Researcher: The nanobody covers a surface of helices and loops on a DNA-binding response regulator.

The target is: MRTPASPTAGAPGTPQPPYRPLIVLIEDETDLAAMSRACLEHEGFRVVHAADGRGGLAEAGRGDADLVVLDLGLPDGNGLEVLRSLRRTSRIPVIIVTGRGEETDRVIGLELGADDYVVKPFFQRELASRIRAVLRRVQPAESVPVIRIGELSVDTGARQAHAGDVSLDLAPREYALLEFLASAPGRTFSPEQLLNQVWQAMPGWQDPSTVAEHVYRLRRKLSAHGVTTPRITTVRGYGYRLDG

The starting binder is: EVQLVESGGGLVEAGGSLRLSCVASGLTSRIGIMAWFRQVPGQEREFVSHIYWKADSTYYADSVKGRFTISRDNAKNAMYLQMNELKPDDTAVYYCAAFPLVRTSSGRTKLQSFWGQGTQVTVSS

Folding the sequences together gives this model.
């Protein structure tokens, strides 16, 4: 059943079911899709699976889908073309799924109008969390906290960070790293923990230097906007934390 | 390429327990997720449980949560499913699956499924 979010009035004494967002999952590996569907349904979503781009475009175009999860690794490189086709006619929220080492495809996907991305392999709970965050950005009422630490504010609903009144121009993973650290200020995280939690990477699958590069870029952007508090502190031999 | 061999299935009375094992061989260093699925003839495969191979994070289908426990032993390249309080509705062929990170012919990286042969679990009433 692909029913719009708004409930209809029922007879007195008939409970209305809670709305469950409908997710179109575009993934060519059907067994992986079955696992993802089960996990997302447990997390409170309805899921329609499409095994190819044509089916995915059809499901996204029916008008009752709330968000598309699009694996860019479709056969013959069709994933970016699916996104391009979607964006000709629709502003439906899209989260792209990419592989390790596919940074160019991530950049192109975001430039084509994807709302977020995850890197394979990823924790299914983290995908659910990103879906919720993207869907909240279209809500008229604020439903998530704004994290405030010193001169920095992190609007987790809008996925934006500000230095005072000025929006920081953060790449998606720079934002995700800042948000993660800001959610637990003073707590030290190892590079492997950060790869796991921010990059959705299994231990040992990505180079820890990726974290260091993003910390460097984030520090530079904070400094360029005059942010002196909070600071991203390197805890030598252990990892990183946000001090504020 | 990953090869998977399941064992431990059998016939058990309702309320009983079984422990399934799955041993992985071949190119196992890139396994990210391993899972158990089950299938009743004429039905689609049903997700049962998964475990992240290099993290202690687990996930269970609602129908088995609290009764089944997934675990792993990376030194043996093995995954286990401890099934307690078995019900006739748990009767199925149980499959071990691995989702290693592989490179496609286009150079992309994706999770690809590899499957064992399945092991029959029959729960008598």
């Amino acid at each position: 059943m692909r029913t719009p979010a708004s409930p209809t009035a029922g007879a007195p004494g008939t409970p209305q079911p809670p709305y469950r967002p409908l997710i179109v999952l575009i993934e060519d590996e059907t067994d992986l899709a079955a696992m993802s569907r089960a996990c997302l349904e447990h997390e409170g979503f309805r899921v329609v699976h499409a095994a190819d781009g044509r089916g995915g475009l059809a499901e996204a175009g029916r008008g009752d889908a709330d968000l598309v999860v699009l694996d860019l690794g479709l056969p013959d490189g069709n994933g970016l073309e699916v996104l391009r086709s979607l964006r000709r006619t629709s502003r439906i929220p899209v989260i792209i799924v990419t592989g390790r080492g596919e940074e160019t495809d991530r950049v192109i996907g975001l430039e084509l109008g994807a709302d977020d991305y995850v890197v394979k392999p990823f924790f299914q709970r983290e995908l659910a969390s990103r879906i919720r965050a993207v869907l909240r950005r279209v809500q008229p009422a604020e439903s998530v906290p704004v994290i405030r630490i010193g001169e920095l504010s992190v609007d987790t609903g809008a996925r934006q960070a500000h230095a005072g009144d000025v929006s920081l121009d953060l790449a998606p993973r720079e934002y995700a790293l800042l948000e993660f650290l800001a959610s637990a200020p003073g707590r030290t995280f190892s590079p492997e923990q950060l790869l796991n939690q921010v990059w959705q990477a299994m231990p040992g699958w990505q180079d820890p230097s990726t974290v260091a590069e993003h910390v460097y870029r984030l520090r530079r952007k904070l400094s360029a906007h005059g942010v002196t508090t909070p600071r991203i502190t390197t805890v030598r031999g252990y990892g990183y934390r946000l001090d504020g | 390429e990953v090869q998977l061999v399941e064992s431990g299935g059998g016939l058990v009375e309702a309320g009983g327990s079984l422990r399934l094992s799955c041993v992985a061989s071949g190119l196992t260093s890139r396994i990210g997720i391993m899972a158990w699925f089950r299938q009743v003839p004429g039905q689609e495969r049903e997700f049962v449980s998964h475990i992240y191979w290099k993290a202690d994070s687990t996930y269970y289908a609602d129908s088995v949560k609290g009764r089944f426990t997934i675990s792993r032993d990376n030194a043996k390249n093995a995954m286990y499913l401890q099934m307690n309080e078995l019900k006739p509705d748990d009767t199925a062929v149980y499959y071990c699956a691995a989702f290693p990170l592989v490179r496609t012919s286009s150079g992309r990286t994706k999770l690809q499924s590899f499957w064992g042969q399945g092991t029959q679990v029959t729960v008598s009433s």

What is that surface like?

Modeller: One helix presents Asp31, Leu32, Met35, Ala38, Cys39 and His42. Loops add acidic Glu29 and Glu102 and a hydrophobic stretch, Pro121 to Phe123. Both chains are numbered sequentially, without antibody numbering. All structures and binding effects here are computed and would need experimental confirmation.

Researcher: Would serine in place of the binder's Tyr52, with tyrosine in place of Phe99, change binding?

Modeller: Yes, predicted binding is far weaker. In CDR2, Tyr52 hydrogen-bonds to the target's backbone at Phe122 and Gln124 and lies against Phe122, Phe123 and Met202. In CDR3, Phe99 covers the target's Leu32 and Met35. Serine probably lacks the reach, but the variant's placement is too uncertain to tell.

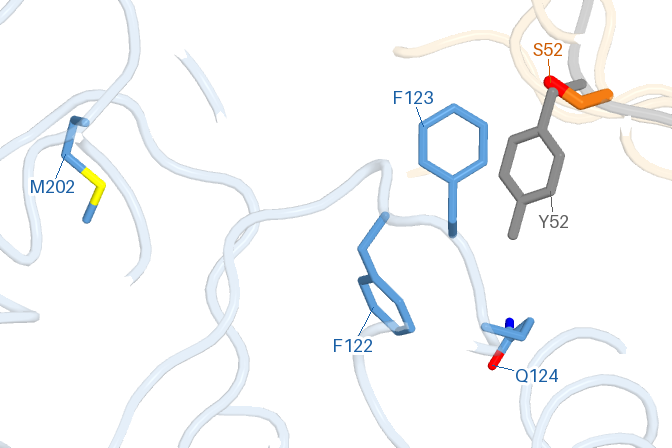
Serine in place of Tyr52 near target Phe122, Phe123 and Gln124, with old side chains gray, new ones orange and target residues blue. In every panel, a dashed line is a polar contact in that particular model; the text counts only contacts that most of the models share.

Researcher: Is the variant with tyrosine in place of Lys54 and leucine in place of Arg108 a poorer binder?

Modeller: Yes, it is predicted to be poorer. Lys54 in CDR2 only grazes the target, whereas Arg108 in CDR3 forms salt bridges with its Glu102 and Asp105. Leucine cannot pair with acids, a plausible cost, though no reliable pose emerges.

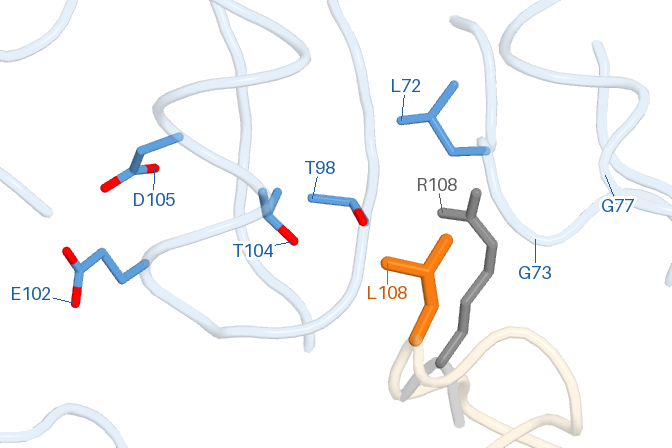
Leucine in place of Arg108 near target Glu102 and Asp105.

Researcher: With asparagine in place of Arg30 and arginine in place of Leu101, is the binder less sticky?

Modeller: Yes, much less, by prediction. Arg30 in CDR1 just brushes the target's Trp205, while Leu101 in CDR3 rests on Pro121 and Trp205. A charge may suit that nonpolar spot badly, but the new contacts are uncertain.

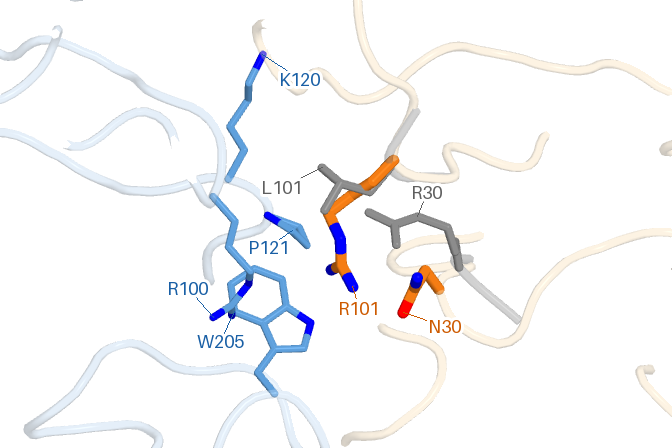
Arginine in place of Leu101 and asparagine in place of Arg30, near target Pro121 and Trp205.

Researcher: Is binding preserved with tryptophan in place of Ile31 and isoleucine in place of Ala35?

Modeller: Essentially preserved, in the model. These CDR1 positions go from marginal contact to packing, tryptophan on the target's Arg100 and Pro121, isoleucine on its Met35. Losses elsewhere, at the target's Met202, Met35 and Trp205, may cancel the gain. The starting binder remains the working design.

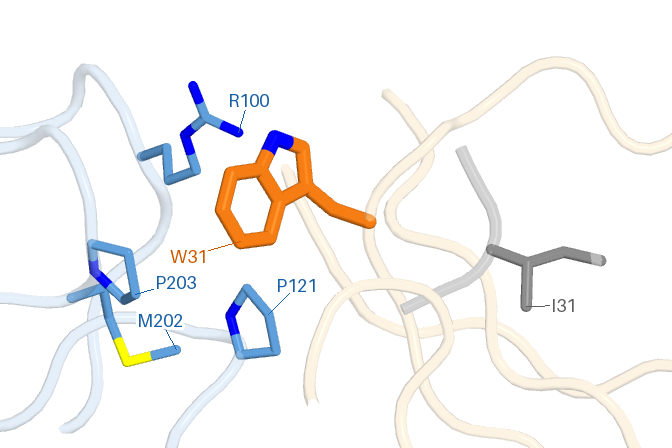
Tryptophan in place of Ile31 near target Arg100 and Pro121, with the old binder overlaid on the new pose.

Researcher: Tell me whether tryptophan in place of Tyr52 and phenylalanine in place of Lys54 bind better or worse.

Modeller: Worse, as computed. Tryptophan keeps tyrosine's packing but loses its hydrogen bonds to the target's backbone. Phenylalanine settles against the target's Pro203, apparently without compensating.

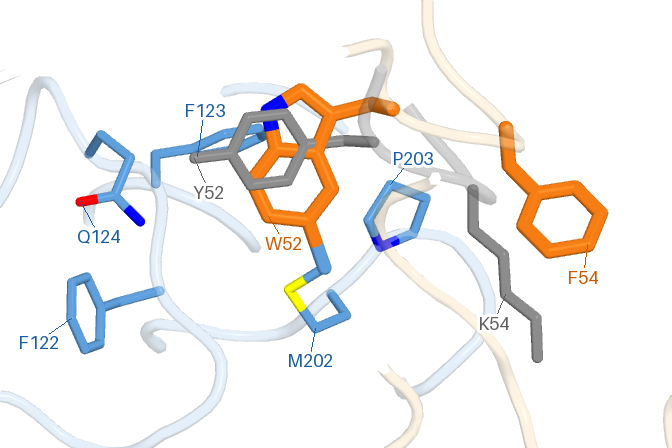
Tryptophan in place of Tyr52 and phenylalanine in place of Lys54, near target Phe122, Phe123 and Pro203.

Researcher: What affinity change is expected from asparagine in place of Lys54 and serine in place of Thr109?

Modeller: A predicted increase, so this becomes the working design. Asn54 stays peripheral. In CDR3, Thr109 made a backbone hydrogen bond to the target's Glu102; serine instead lies against Arg100 and bonds to its backbone. The smaller residue may fit that loop better, although neighbouring contacts shift and neither swap is isolated.

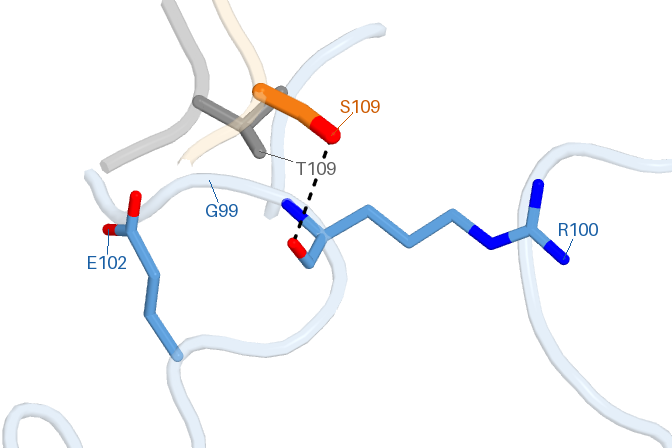
Serine in place of Thr109 near target Gly99, Arg100 and Glu102.

Researcher: Would valine in place of Ser57 and phenylalanine in place of Tyr59 alter binding?

Modeller: Yes, it is modelled as stronger, and both CDR2 swaps are kept. Valine offers the target's Phe123 a greasier partner than serine. In the preceding design, Tyr59 hydrogen-bonds to the target's Glu43 and Arg125 backbone; phenylalanine gives that up and lies along Ala38, Cys39 and His42. Better hydrophobic packing may outweigh the lost bonds.

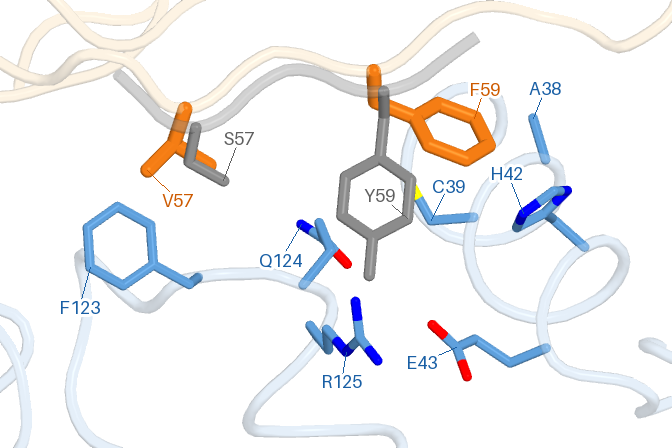
Phenylalanine in place of Tyr59 and valine in place of Ser57, near target Ala38, Cys39, His42 and Phe123.

Researcher: Do alanine in place of Gly32 and serine in place of Gln112 make a poorer binder?

Modeller: No, an equivalent one by prediction, so neither is adopted here. Neither original residue touches the target steadily. Ala32 in CDR1 reaches the target's Pro121, but the binder's Ile31 lets go of it, which looks like an even trade. Ser112 in CDR3 merely skims the target's Glu29.

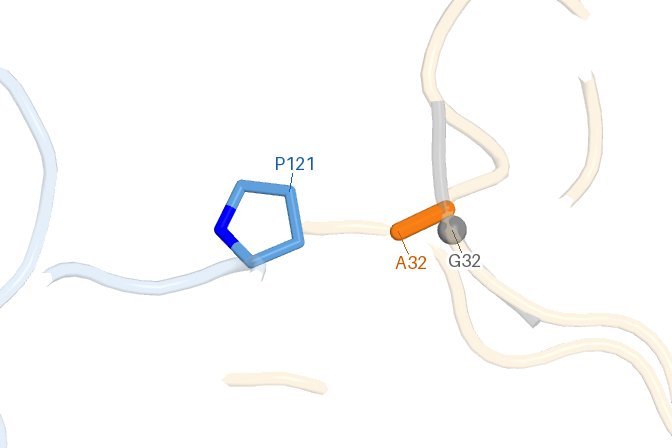
Alanine in place of Gly32 near target Pro121.

Researcher: With alanine in place of Gly32 and lysine in place of Ser113, does the binder become less sticky?

Modeller: No, it is predicted to be stickier, and both enter the working design. In CDR3, Ser113 hydrogen-bonded to the target's Glu29; the longer, positive lysine forms salt bridges with Glu29 and Asp31. Alanine makes the same trade as before, so lysine is the likelier contributor.

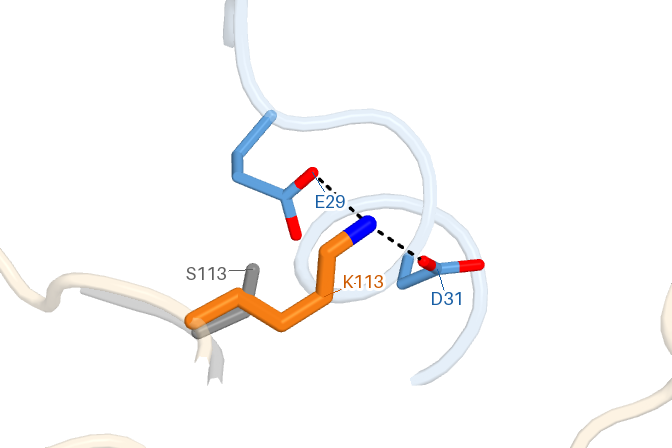
Lysine in place of Ser113 near target Glu29 and Asp31.

Researcher: Is binding preserved with methionine in place of Tyr52 and tyrosine in place of Phe99?

Modeller: No, computed binding is reduced. Methionine retains only the target's Phe123 and loses the backbone hydrogen bonds. Tyr99 keeps phenylalanine's packing and adds a hydrogen bond to the target's Glu29, so suspicion falls more on methionine.

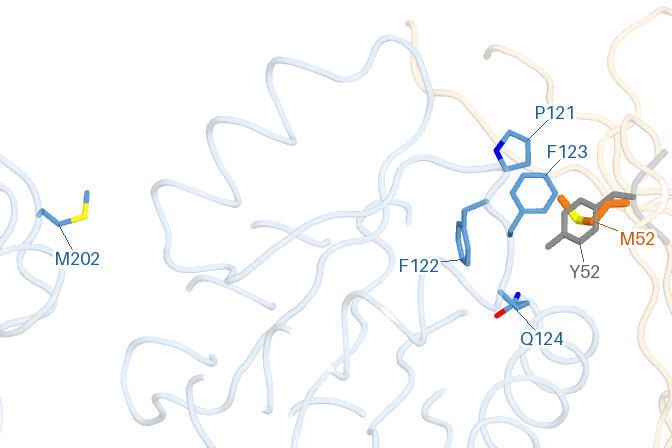
Methionine in place of Tyr52 near target Phe122, Phe123 and Gln124.

Researcher: Is binding better or worse with valine in place of Asn54 and leucine in place of Phe59?

Modeller: Far worse, the model predicts. Valine loses a faint touch on the target's Trp205. Leucine holds the target's Ala38 and Cys39 but misses His42, suggesting the aromatic ring matters. These modest changes don't fully explain so large a drop.

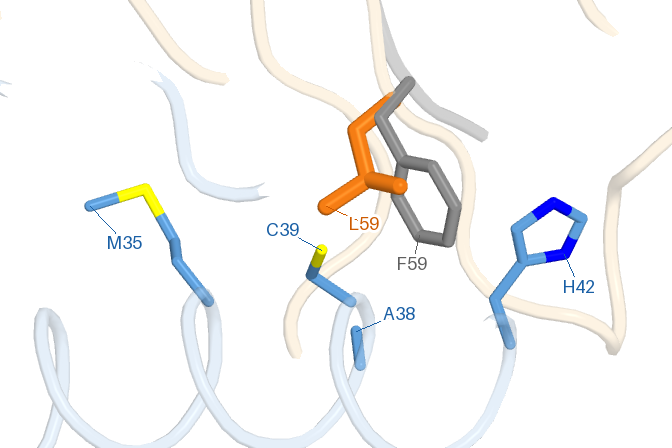
Leucine in place of Phe59 near target Ala38, Cys39 and His42.

Researcher: What should happen to affinity with isoleucine in place of Leu101 and threonine in place of Gly107?

Modeller: A decrease is expected. Isoleucine meets the target's Pro121, whereas leucine currently meets Lys120. Threonine hardly engages, and the binder's Ser109 leaves the target's Gly99. Branching near the backbone may disturb CDR3, but the contacts give no clear cause.

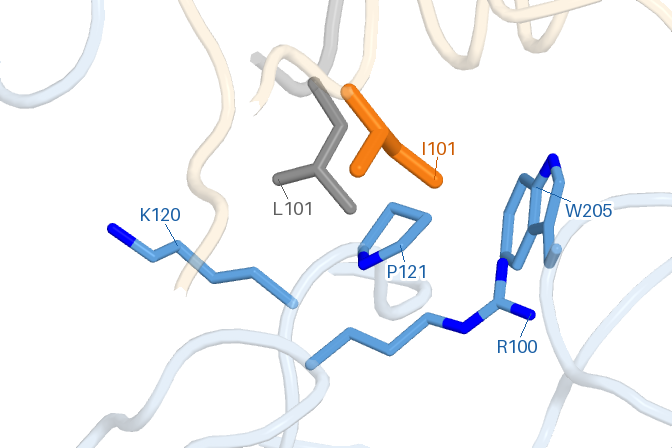
Isoleucine in place of Leu101 near target Lys120 and Pro121.

Researcher: Would tyrosine in place of Phe99 and valine in place of Leu111 make any difference?

Modeller: Yes, much weaker predicted binding. Tyr99 leaves the target's Leu32 and hydrogen-bonds to Asp31, which loses its salt bridge with the binder's framework Arg45; the hydroxyl may compete for that acid. Valine in CDR3 keeps the target's Leu32 and adds Lys120, but the binder's Ser109 loses its backbone bond to that lysine.

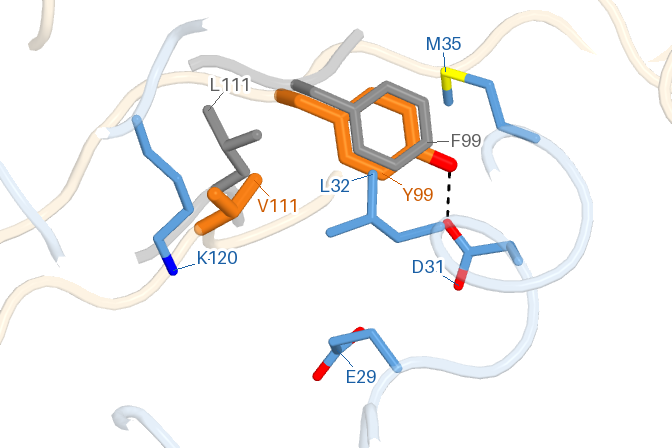
Tyrosine in place of Phe99 and valine in place of Leu111, near target Asp31, Leu32 and Lys120.

Researcher: Do methionine in place of Leu111 and glutamine in place of Lys113 give a poorer binder?

Modeller: Yes, a far poorer one in the prediction. Neutral glutamine trades lysine's salt bridges for a hydrogen bond to the target's Glu29, and a new bridge there from the binder's Lys110 seems insufficient. Methionine, like valine, touches the target's Lys120 while the Ser109 bond disappears, so either swap could hurt.

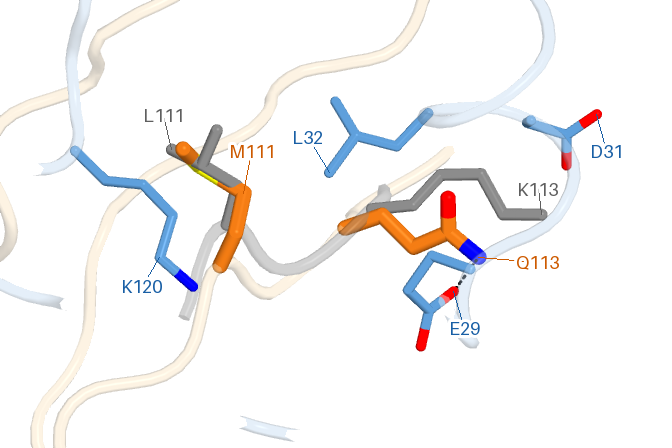
Glutamine in place of Lys113 and methionine in place of Leu111, near target Glu29, Asp31 and Lys120.

Researcher: Which design is best overall?

Modeller: The one carrying Ala32, Asn54, Val57, Phe59, Ser109 and Lys113. It has a confidently modelled interface and is predicted to bind far better than the start.

Its sequence is: EVQLVESGGGLVEAGGSLRLSCVASGLTSRIAIMAWFRQVPGQEREFVSHIYWNADVTFYADSVKGRFTISRDNAKNAMYLQMNELKPDDTAVYYCAAFPLVRTSSGRSKLQKFWGQGTQVTVSS

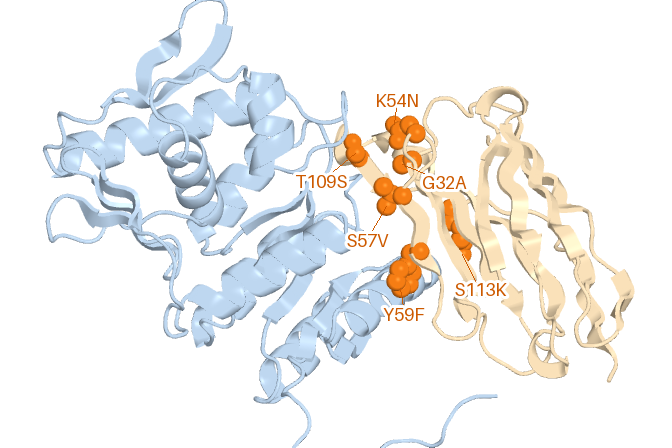
The final complex, with the target pale blue, the binder pale orange and changed side chains as orange spheres.

Researcher: What does this target want from a binder?

Modeller: The predictions favor a hydrophobic core flanked by positive charges. The binder's Ile33, Phe47, Phe59, Phe99 and Leu111 cover the target's Leu32-to-His42 helix. Binder Tyr52 supplies a ring and backbone-seeking hydroxyl at the target's Phe122 to Gln124, with Val57 packing alongside. Binder Arg45 and Lys113 meet the acidic Glu29/Asp31 patch, Arg108 meets the target's Asp105, and small, polar Ser109 fits the neighbouring loop.

They disfavor replacing the binder's Tyr52, Leu101 or Leu111, neutralizing 108 or 113, shrinking Phe59, adding a hydroxyl at 99, or putting aromatics or valine at 54. Because the swaps come in pairs, each single-position preference remains an inference.